Student: The target is a bacterial phage protein: MNLDKAKKRIAKQVKKGFHGYPKITLAYYGVTKDCATQVVVQFTMGEGDSSQEERFSCETEIRENELIQTTLLKIIERADANSVIEIEGVGLL
The starting nanobody is: EVQLVESGGGVVQPGGSLRLSCVASRIAVSNSVMAWYRQTPGNQRDWLATILSGDITSYADSVKGRFTVSRDNAKNTVYLQMNSLRPEDTALYYCRDILNFYWGQGTLVTVSS

This is the structural model for those sequences.
Amino acid sequence: MNLDKAKKRIAKQVKKGFHGYPKITLAYYGVTKDCATQVVVQFTMGEGDSSQEERFSCETEIRENELIQTTLLKIIERADANSVIEIEGVGLL
Amino acid sequence: EVQLVESGGGVVQPGGSLRLSCVASRIAVSNSVMAWYRQTPGNQRDWLATILSGDITSYADSVKGRFTVSRDNAKNTVYLQMNSLRPEDTALYYCRDILNFYWGQGTLVTVSS
Repeated sequence: MNLDKAKKRIAKQVKKGFHGYPKITLAYYGVTKDCATQVVVQFTMGEGDSSQEERFSCETEIRENELIQTTLLKIIERADANSVIEIEGVGLL
Repeated sequence: EVQLVESGGGVVQPGGSLRLSCVASRIAVSNSVMAWYRQTPGNQRDWLATILSGDITSYADSVKGRFTVSRDNAKNTVYLQMNSLRPEDTALYYCRDILNFYWGQGTLVTVSS
């Protein structure tokens, strides 16, 4: 799986929007809004439930990191979640 | 069922070092994404380090430069080398198999003078 294919498949899941639980949420963070160096993946089993959190970091733009993006896709596919939500933009660290 | 067994915890003085081990069964650690977390009483588990395929690693800022995650595929084992330990590193340390959603049972690390 290459970067472009992973990004397209993730985007396809995100485009479906929220349609129930289990839910995965992707949130990107960086020192500036122009470069994400961290992504947080939350898995929530049901409304009001606590979430499990996985975190990945790299020194350069993480949205262009092939290994991390393919790993995110594997998490999404294995979790078998109903919804995948991506928080827009890059949050400040 | 995947089973993860941590070991190597113990009591160490500040500035000391420990190496934690996590032995996996029923999966190859080389085919999964493995991570280390720690937990203090009353708090959520804090992410520390992740090792991806190809031995690509990432670290939380609080441990970067002091902790190193690695693995030995022949022994099906993931390691956390902890150097320059501080009292605030005292916690229960967990191994996590991210792709298969399993936790280990934890190994206790105590850093005290």
How does it sit on the target?

Tutor: It has no reliably predicted placement. All structures and effects here are computed, with no experiment to confirm them. Numbering runs sequentially along each chain, without an antibody scheme.

Student: What does Leu99Phe do in the binder's CDR3?

Tutor: It is predicted to weaken binding. A branched side chain becomes a larger aromatic one, but neither design docks clearly enough to show why that hurts.

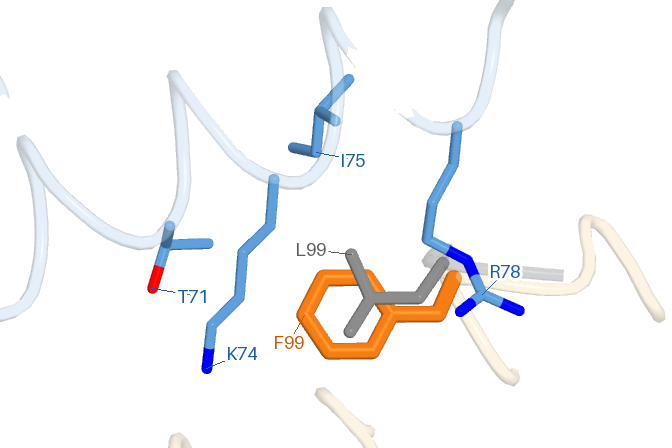
Leu99Phe beside target Thr71, Lys74, Ile75 and Arg78, with the old side chain gray, the new one orange and target residues blue. Dashes in these pictures mark polar contacts in a single prediction; some don't hold up in repeat predictions, and the text doesn't count them.

Student: And Ile98Tyr, next door?

Tutor: This variant scores below the start. It adds a bulky ring with a hydroxyl, and the placement stays uncertain.

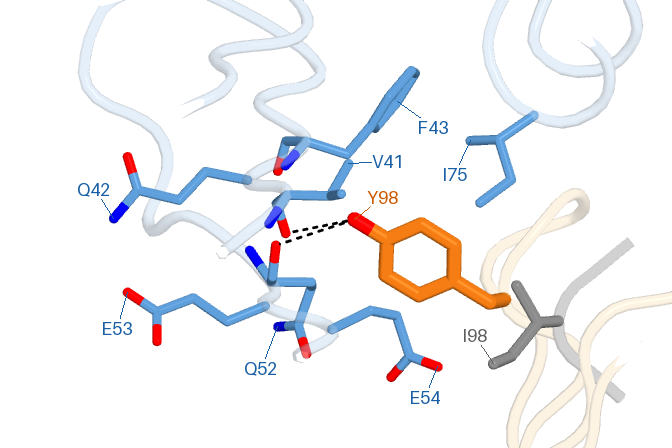
Ile98Tyr near target Phe43, Glu54 and Ile75.

Student: What about two CDR3 tyrosines, Arg96Tyr + Ile98Tyr?

Tutor: Predicted affinity is lower than at the start. The loop loses a positive charge and gains two rings, with no dependable contacts to interpret.

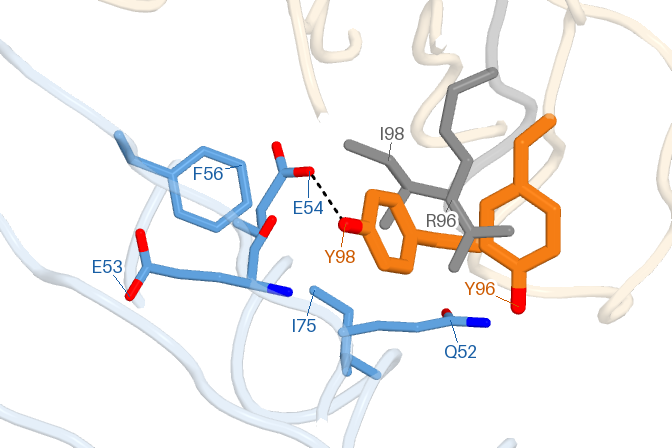
Arg96Tyr + Ile98Tyr near target Gln52, Glu54, Phe56 and Ile75.

Student: And reversing the charge with Arg96Asp?

Tutor: That is predicted to destabilize the complex. The docking remains unresolved, so the cause is unclear, and the start is still the baseline.

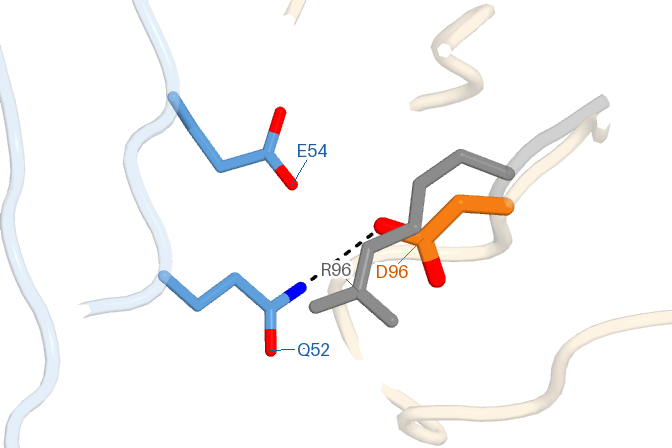
Arg96Asp near target Gln52 and Glu54.

Student: What happens with Gly54Pro in CDR2?

Tutor: It is predicted to strengthen binding and becomes the baseline. The nanobody now takes a defined position against target strands and a helix. Pro54 itself makes no consistent contact, so the benefit may be indirect: replacing flexible glycine with proline could steady the loop.

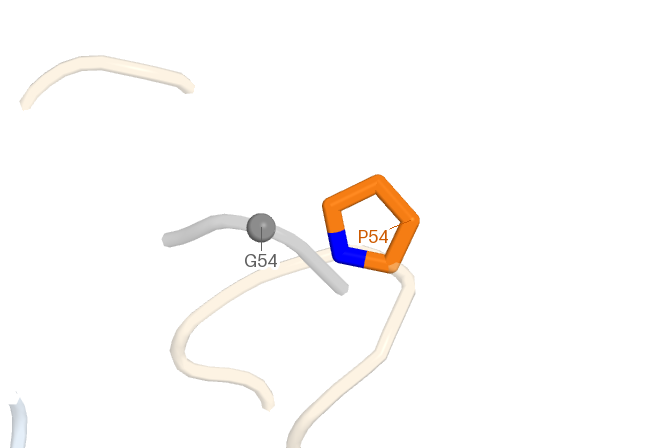
Gly54Pro, with the old binder laid onto the new pose and no target residue close enough to draw.

Student: How does Asn31Ser in CDR1 fare?

Tutor: It scores about level with the baseline and is not kept. Neither polar side chain holds onto the target. A hydrogen bond from the binder's Leu99 backbone to target Arg78 disappears at no evident cost.

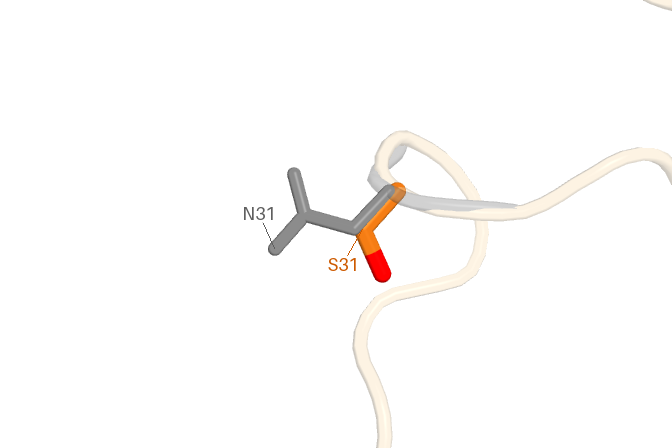
Asn31Ser, with no target residue close enough to draw.

Student: What does Leu99Phe do with Pro54 present?

Tutor: It scores below the baseline. Leu99 rests against target Lys74 while its backbone bonds to Arg78. With phenylalanine the placement becomes uncertain, perhaps because the ring fits that helix surface less well.

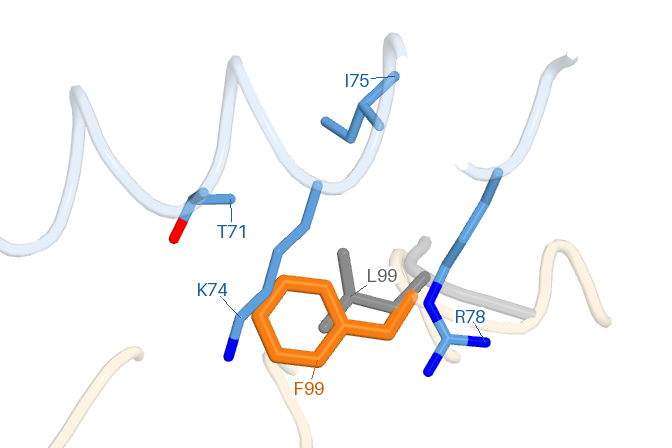
Leu99Phe beside target Thr71, Lys74, Ile75 and Arg78.

Student: And Arg96Tyr + Ile98Lys?

Tutor: Predicted affinity is far lower, and the defined pose is lost. Binder Arg96 forms a salt bridge with target Glu54, while Ile98 lies against target Glu54, Phe56 and Ile75. Removing that bridge or placing lysine's charge beside hydrophobic residues could be responsible.

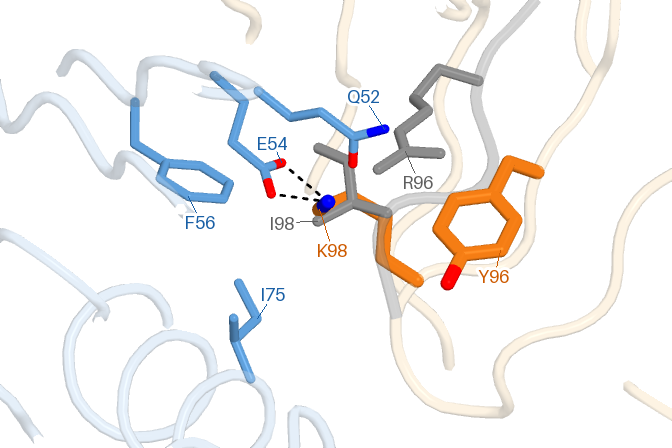
Arg96Tyr + Ile98Lys near target Gln52, Glu54, Phe56 and Ile75.

Student: What about trimming CDR2 with Ile56Val?

Tutor: Predicted affinity is essentially unchanged, so Ile56 stays. Valine, one carbon smaller, still reaches target Leu67, although binder Leu52 loses contact with target Phe56.

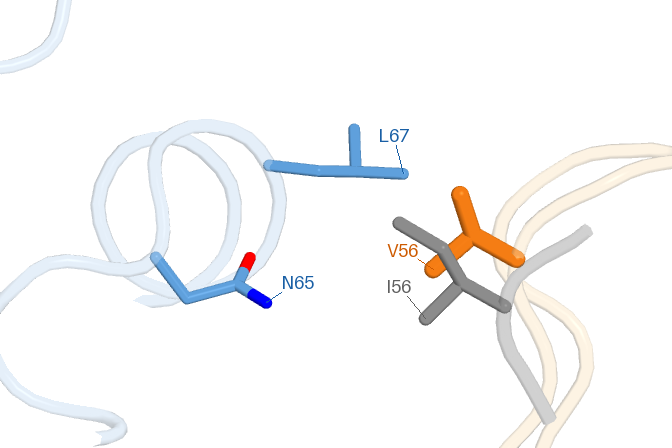
Ile56Val near target Asn65 and Leu67.

Student: And Asp55Ser + Thr57Ile in the same loop?

Tutor: The pair is predicted to stabilize the complex and joins the baseline. It removes a negative charge and makes position 57 hydrophobic. Binder Thr57 only grazes target Ser57, and Asp55 and both new residues lack consistent contacts. Elsewhere, binder Arg96 gains packing against target Gln52. The effect may be indirect, and neither substitution can be credited alone.

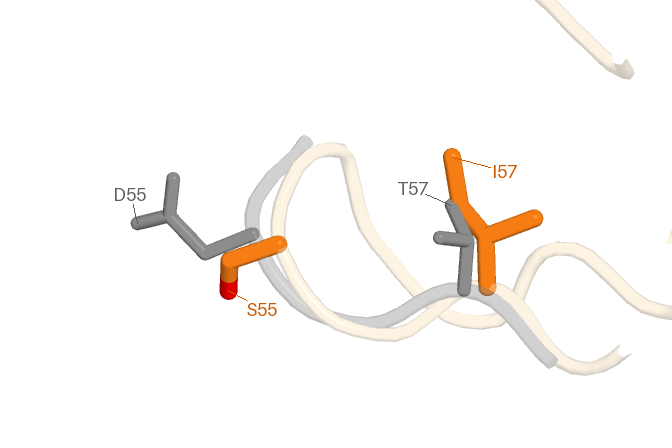
Asp55Ser + Thr57Ile, with no target residue close enough to draw.

Student: Back in CDR3, what does Arg96Met + Leu99Tyr do?

Tutor: It scores about the same, so the baseline stands. Met96 gives up the salt bridge to target Glu54 and only brushes Gln52. Tyr99 keeps the contact with target Lys74 and loses the backbone bond to Arg78, but adds packing and a hydrogen bond to Thr71. Its hydroxyl, which phenylalanine lacks, may help accommodate the ring. Other contacts shift too, and gains and losses seem to cancel.

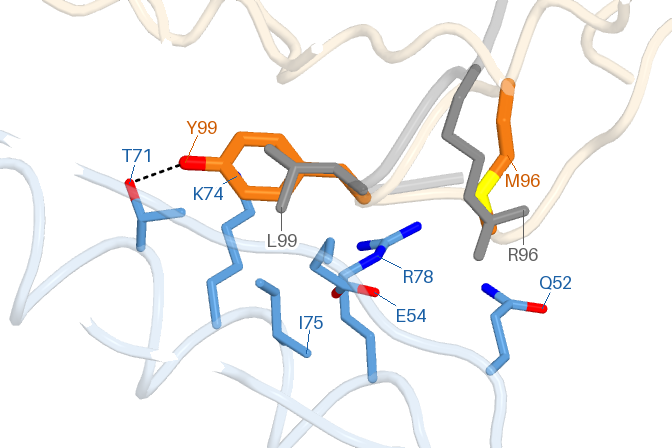
Arg96Met + Leu99Tyr near target Gln52, Glu54, Thr71, Lys74 and Arg78.

Student: How about Leu52Ile in CDR2?

Tutor: It is predicted to weaken binding greatly. Leu52 nestles against target Phe56, Leu67 and Ile68. Isoleucine loses Leu67, and binder Arg96 stops packing against target Gln52. The two side chains are equal in size, but isoleucine branches nearer the backbone, which suggests that this patch is sensitive to shape.

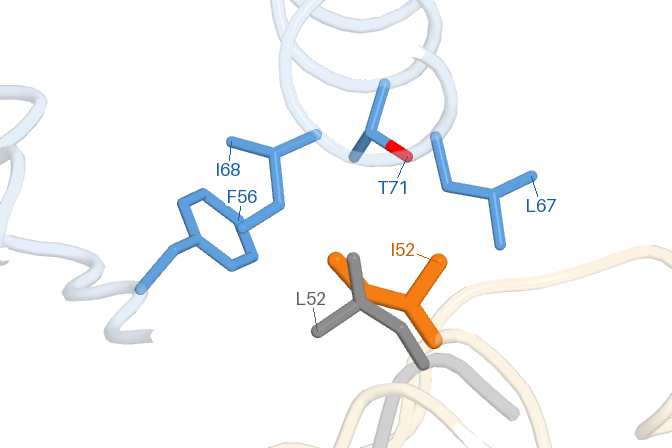
Leu52Ile beside target Phe56, Leu67, Ile68 and Thr71.

Student: And Ile98Ser in CDR3?

Tutor: This variant scores far above the baseline and replaces it. Isoleucine's packing against target Glu54, Phe56 and Ile75 gives way to a hydrogen bond with Glu54. A small hydroxyl side chain plausibly suits that carboxylate better than a hydrocarbon does.

The binder's framework also engages: Gln44 bonds to target Ser50 and the Ser51 backbone, and Trp47 settles against target Glu54. Some contacts go, including hydrogen bonds from binder Tyr37 to target Glu54 and from binder Thr50 to the target's Arg55 backbone, so the gain may reflect a wider resettling.

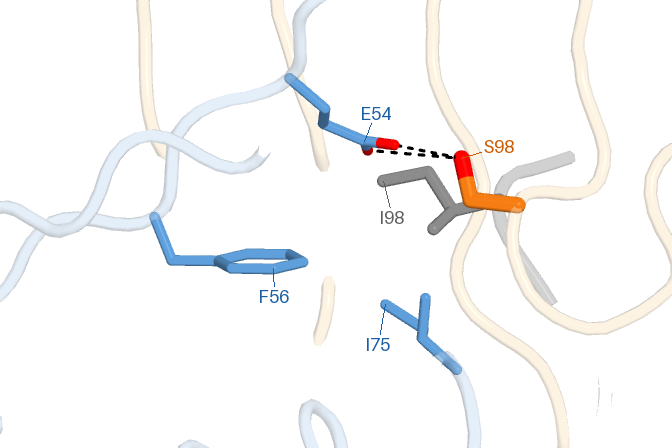
Ile98Ser beside target Glu54, Phe56 and Ile75.

Student: What follows from Leu52Glu + Ser53Tyr in CDR2?

Tutor: Predicted affinity is much lower, with no dependable placement. Leu52 now lies against target Leu67, Ile68 and Thr71, and binder Ser53 skims Leu67. A charge on that largely hydrophobic patch is probably costly, though tyrosine's bulk may contribute.

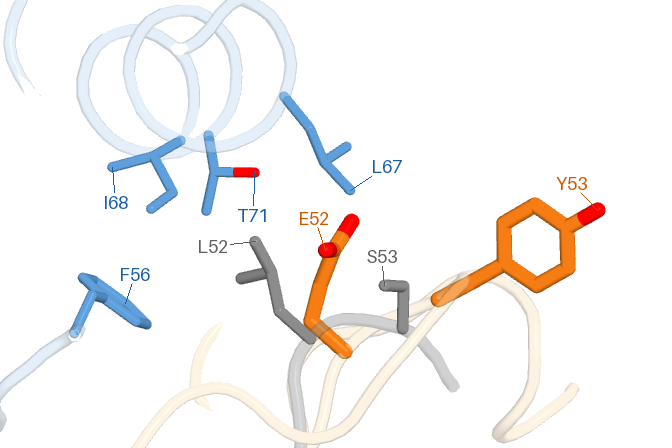
Leu52Glu + Ser53Tyr laid onto the earlier design's pose, near target Phe56, Leu67, Ile68 and Thr71.

Student: And Ser98Tyr?

Tutor: It is predicted to destabilize the complex severely. Serine bonds to target Glu54, whereas tyrosine leaves the docking unresolved. Both carry a hydroxyl, but tyrosine's sits beyond a large ring that probably does not fit here.

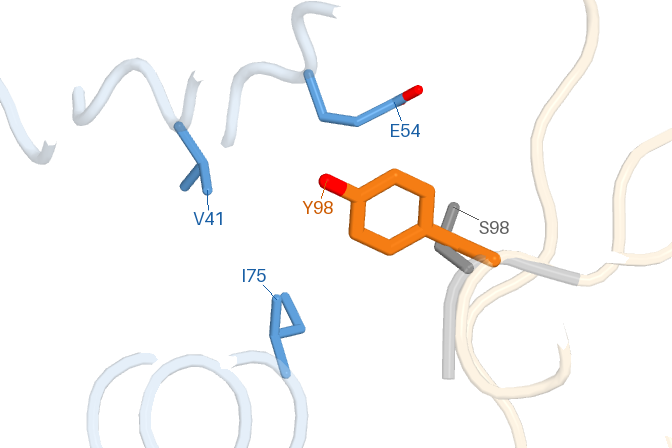
Ser98Tyr near target Val41, Glu54 and Ile75.

Student: What about Val33Phe + Ser53Ala, across CDR1 and CDR2?

Tutor: The pair scores far below the baseline. Val33 touches target Phe56, and phenylalanine extends that contact to Thr71 and Ile75. Ala53, like serine, just brushes target Leu67. Binder Tyr37 gains packing on target Glu54, but binder Thr50 loses its hydrogen bond to Glu54 and its packing against Glu54 and Phe56. The ring may crowd Thr50 away, although its effect is not isolated.

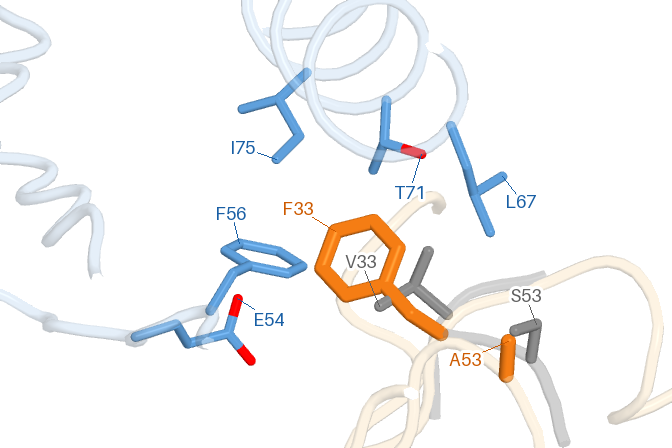
Val33Phe + Ser53Ala near target Glu54, Phe56, Leu67, Thr71 and Ile75.

Student: How does Arg96Trp + Ser98Arg fare?

Tutor: It is predicted to weaken binding. Trp96 packs against target Gln52, which the baseline's Arg96 only grazes. Arg98 replaces serine's hydrogen bond with a salt bridge to target Glu54 and reaches Ile75, while binder Tyr37 gains bonds to Gln52 and Glu54. However, binder Val33 leaves target Phe56, and binder Gln44 loses its bonds to the target loop. The larger residues may gain local contacts at the expense of the overall fit.

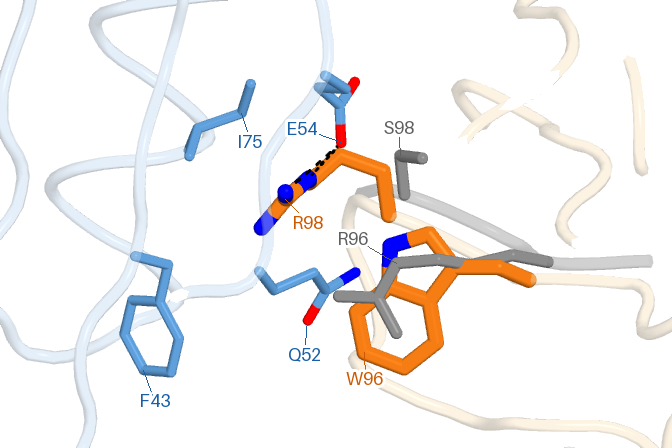
Arg96Trp + Ser98Arg near target Phe43, Gln52, Glu54 and Ile75.

Student: And Ala35Tyr in CDR1?

Tutor: Predicted affinity is far lower. Alanine sits just within reach of target Glu54, and with tyrosine no clear pose remains. There is probably too little room for a ring.

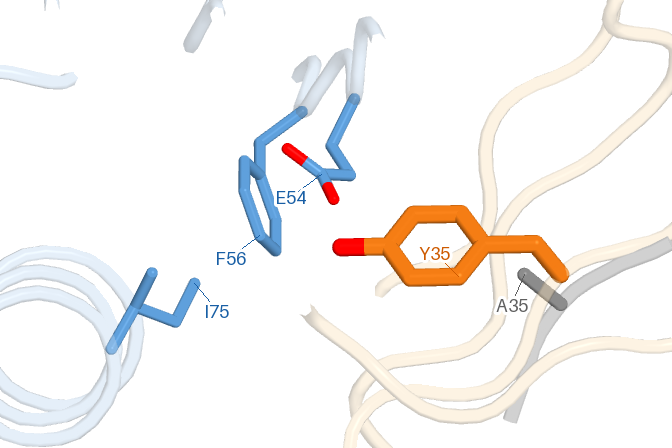
Ala35Tyr near target Glu54, Phe56 and Ile75.

Student: Which design comes out best overall?

Tutor: The one carrying Gly54Pro + Asp55Ser + Thr57Ile + Ile98Ser, which scores far above the start and has a confidently predicted interface. Its sequence is: EVQLVESGGGVVQPGGSLRLSCVASRIAVSNSVMAWYRQTPGNQRDWLATILSPSIISYADSVKGRFTVSRDNAKNTVYLQMNSLRPEDTALYYCRDSLNFYWGQGTLVTVSS

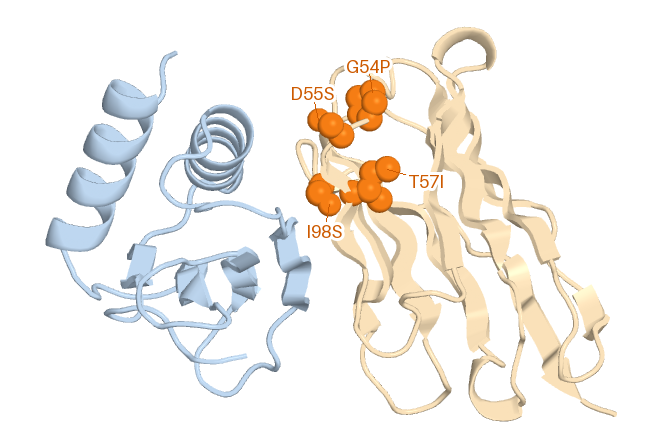
The whole final complex, with the target pale blue, the binder pale orange and side chains that differ from the start as orange spheres.

Student: So what does this target want from a binder?

Tutor: The predictions favor well-shaped hydrophobic contacts beside small hydrogen-bond donors. Binder Val33 covers target Phe56, while binder Leu52 and Ile56 cover target Leu67 and Ile68. Binder Thr50 and Ser98 offer hydroxyls to target Glu54.

In CDR3, Leu99 meets target Lys74, Asn100 bonds to target Arg78, and Phe101 lies against target Phe43, Arg78 and Ala79. The framework adds aromatic packing through Trp47 and Trp103, and hydrogen bonds through Tyr37 and Gln44. Outside the direct contacts, the predictions favor Pro54 and the Ser55 and Ile57 pair.

They disfavor bulk at binder positions 35 and 98, phenylalanine at 99, and replacing Leu52, even with its isomer. Extra contacts from a larger side chain appear to be a poor trade when neighboring residues lose theirs.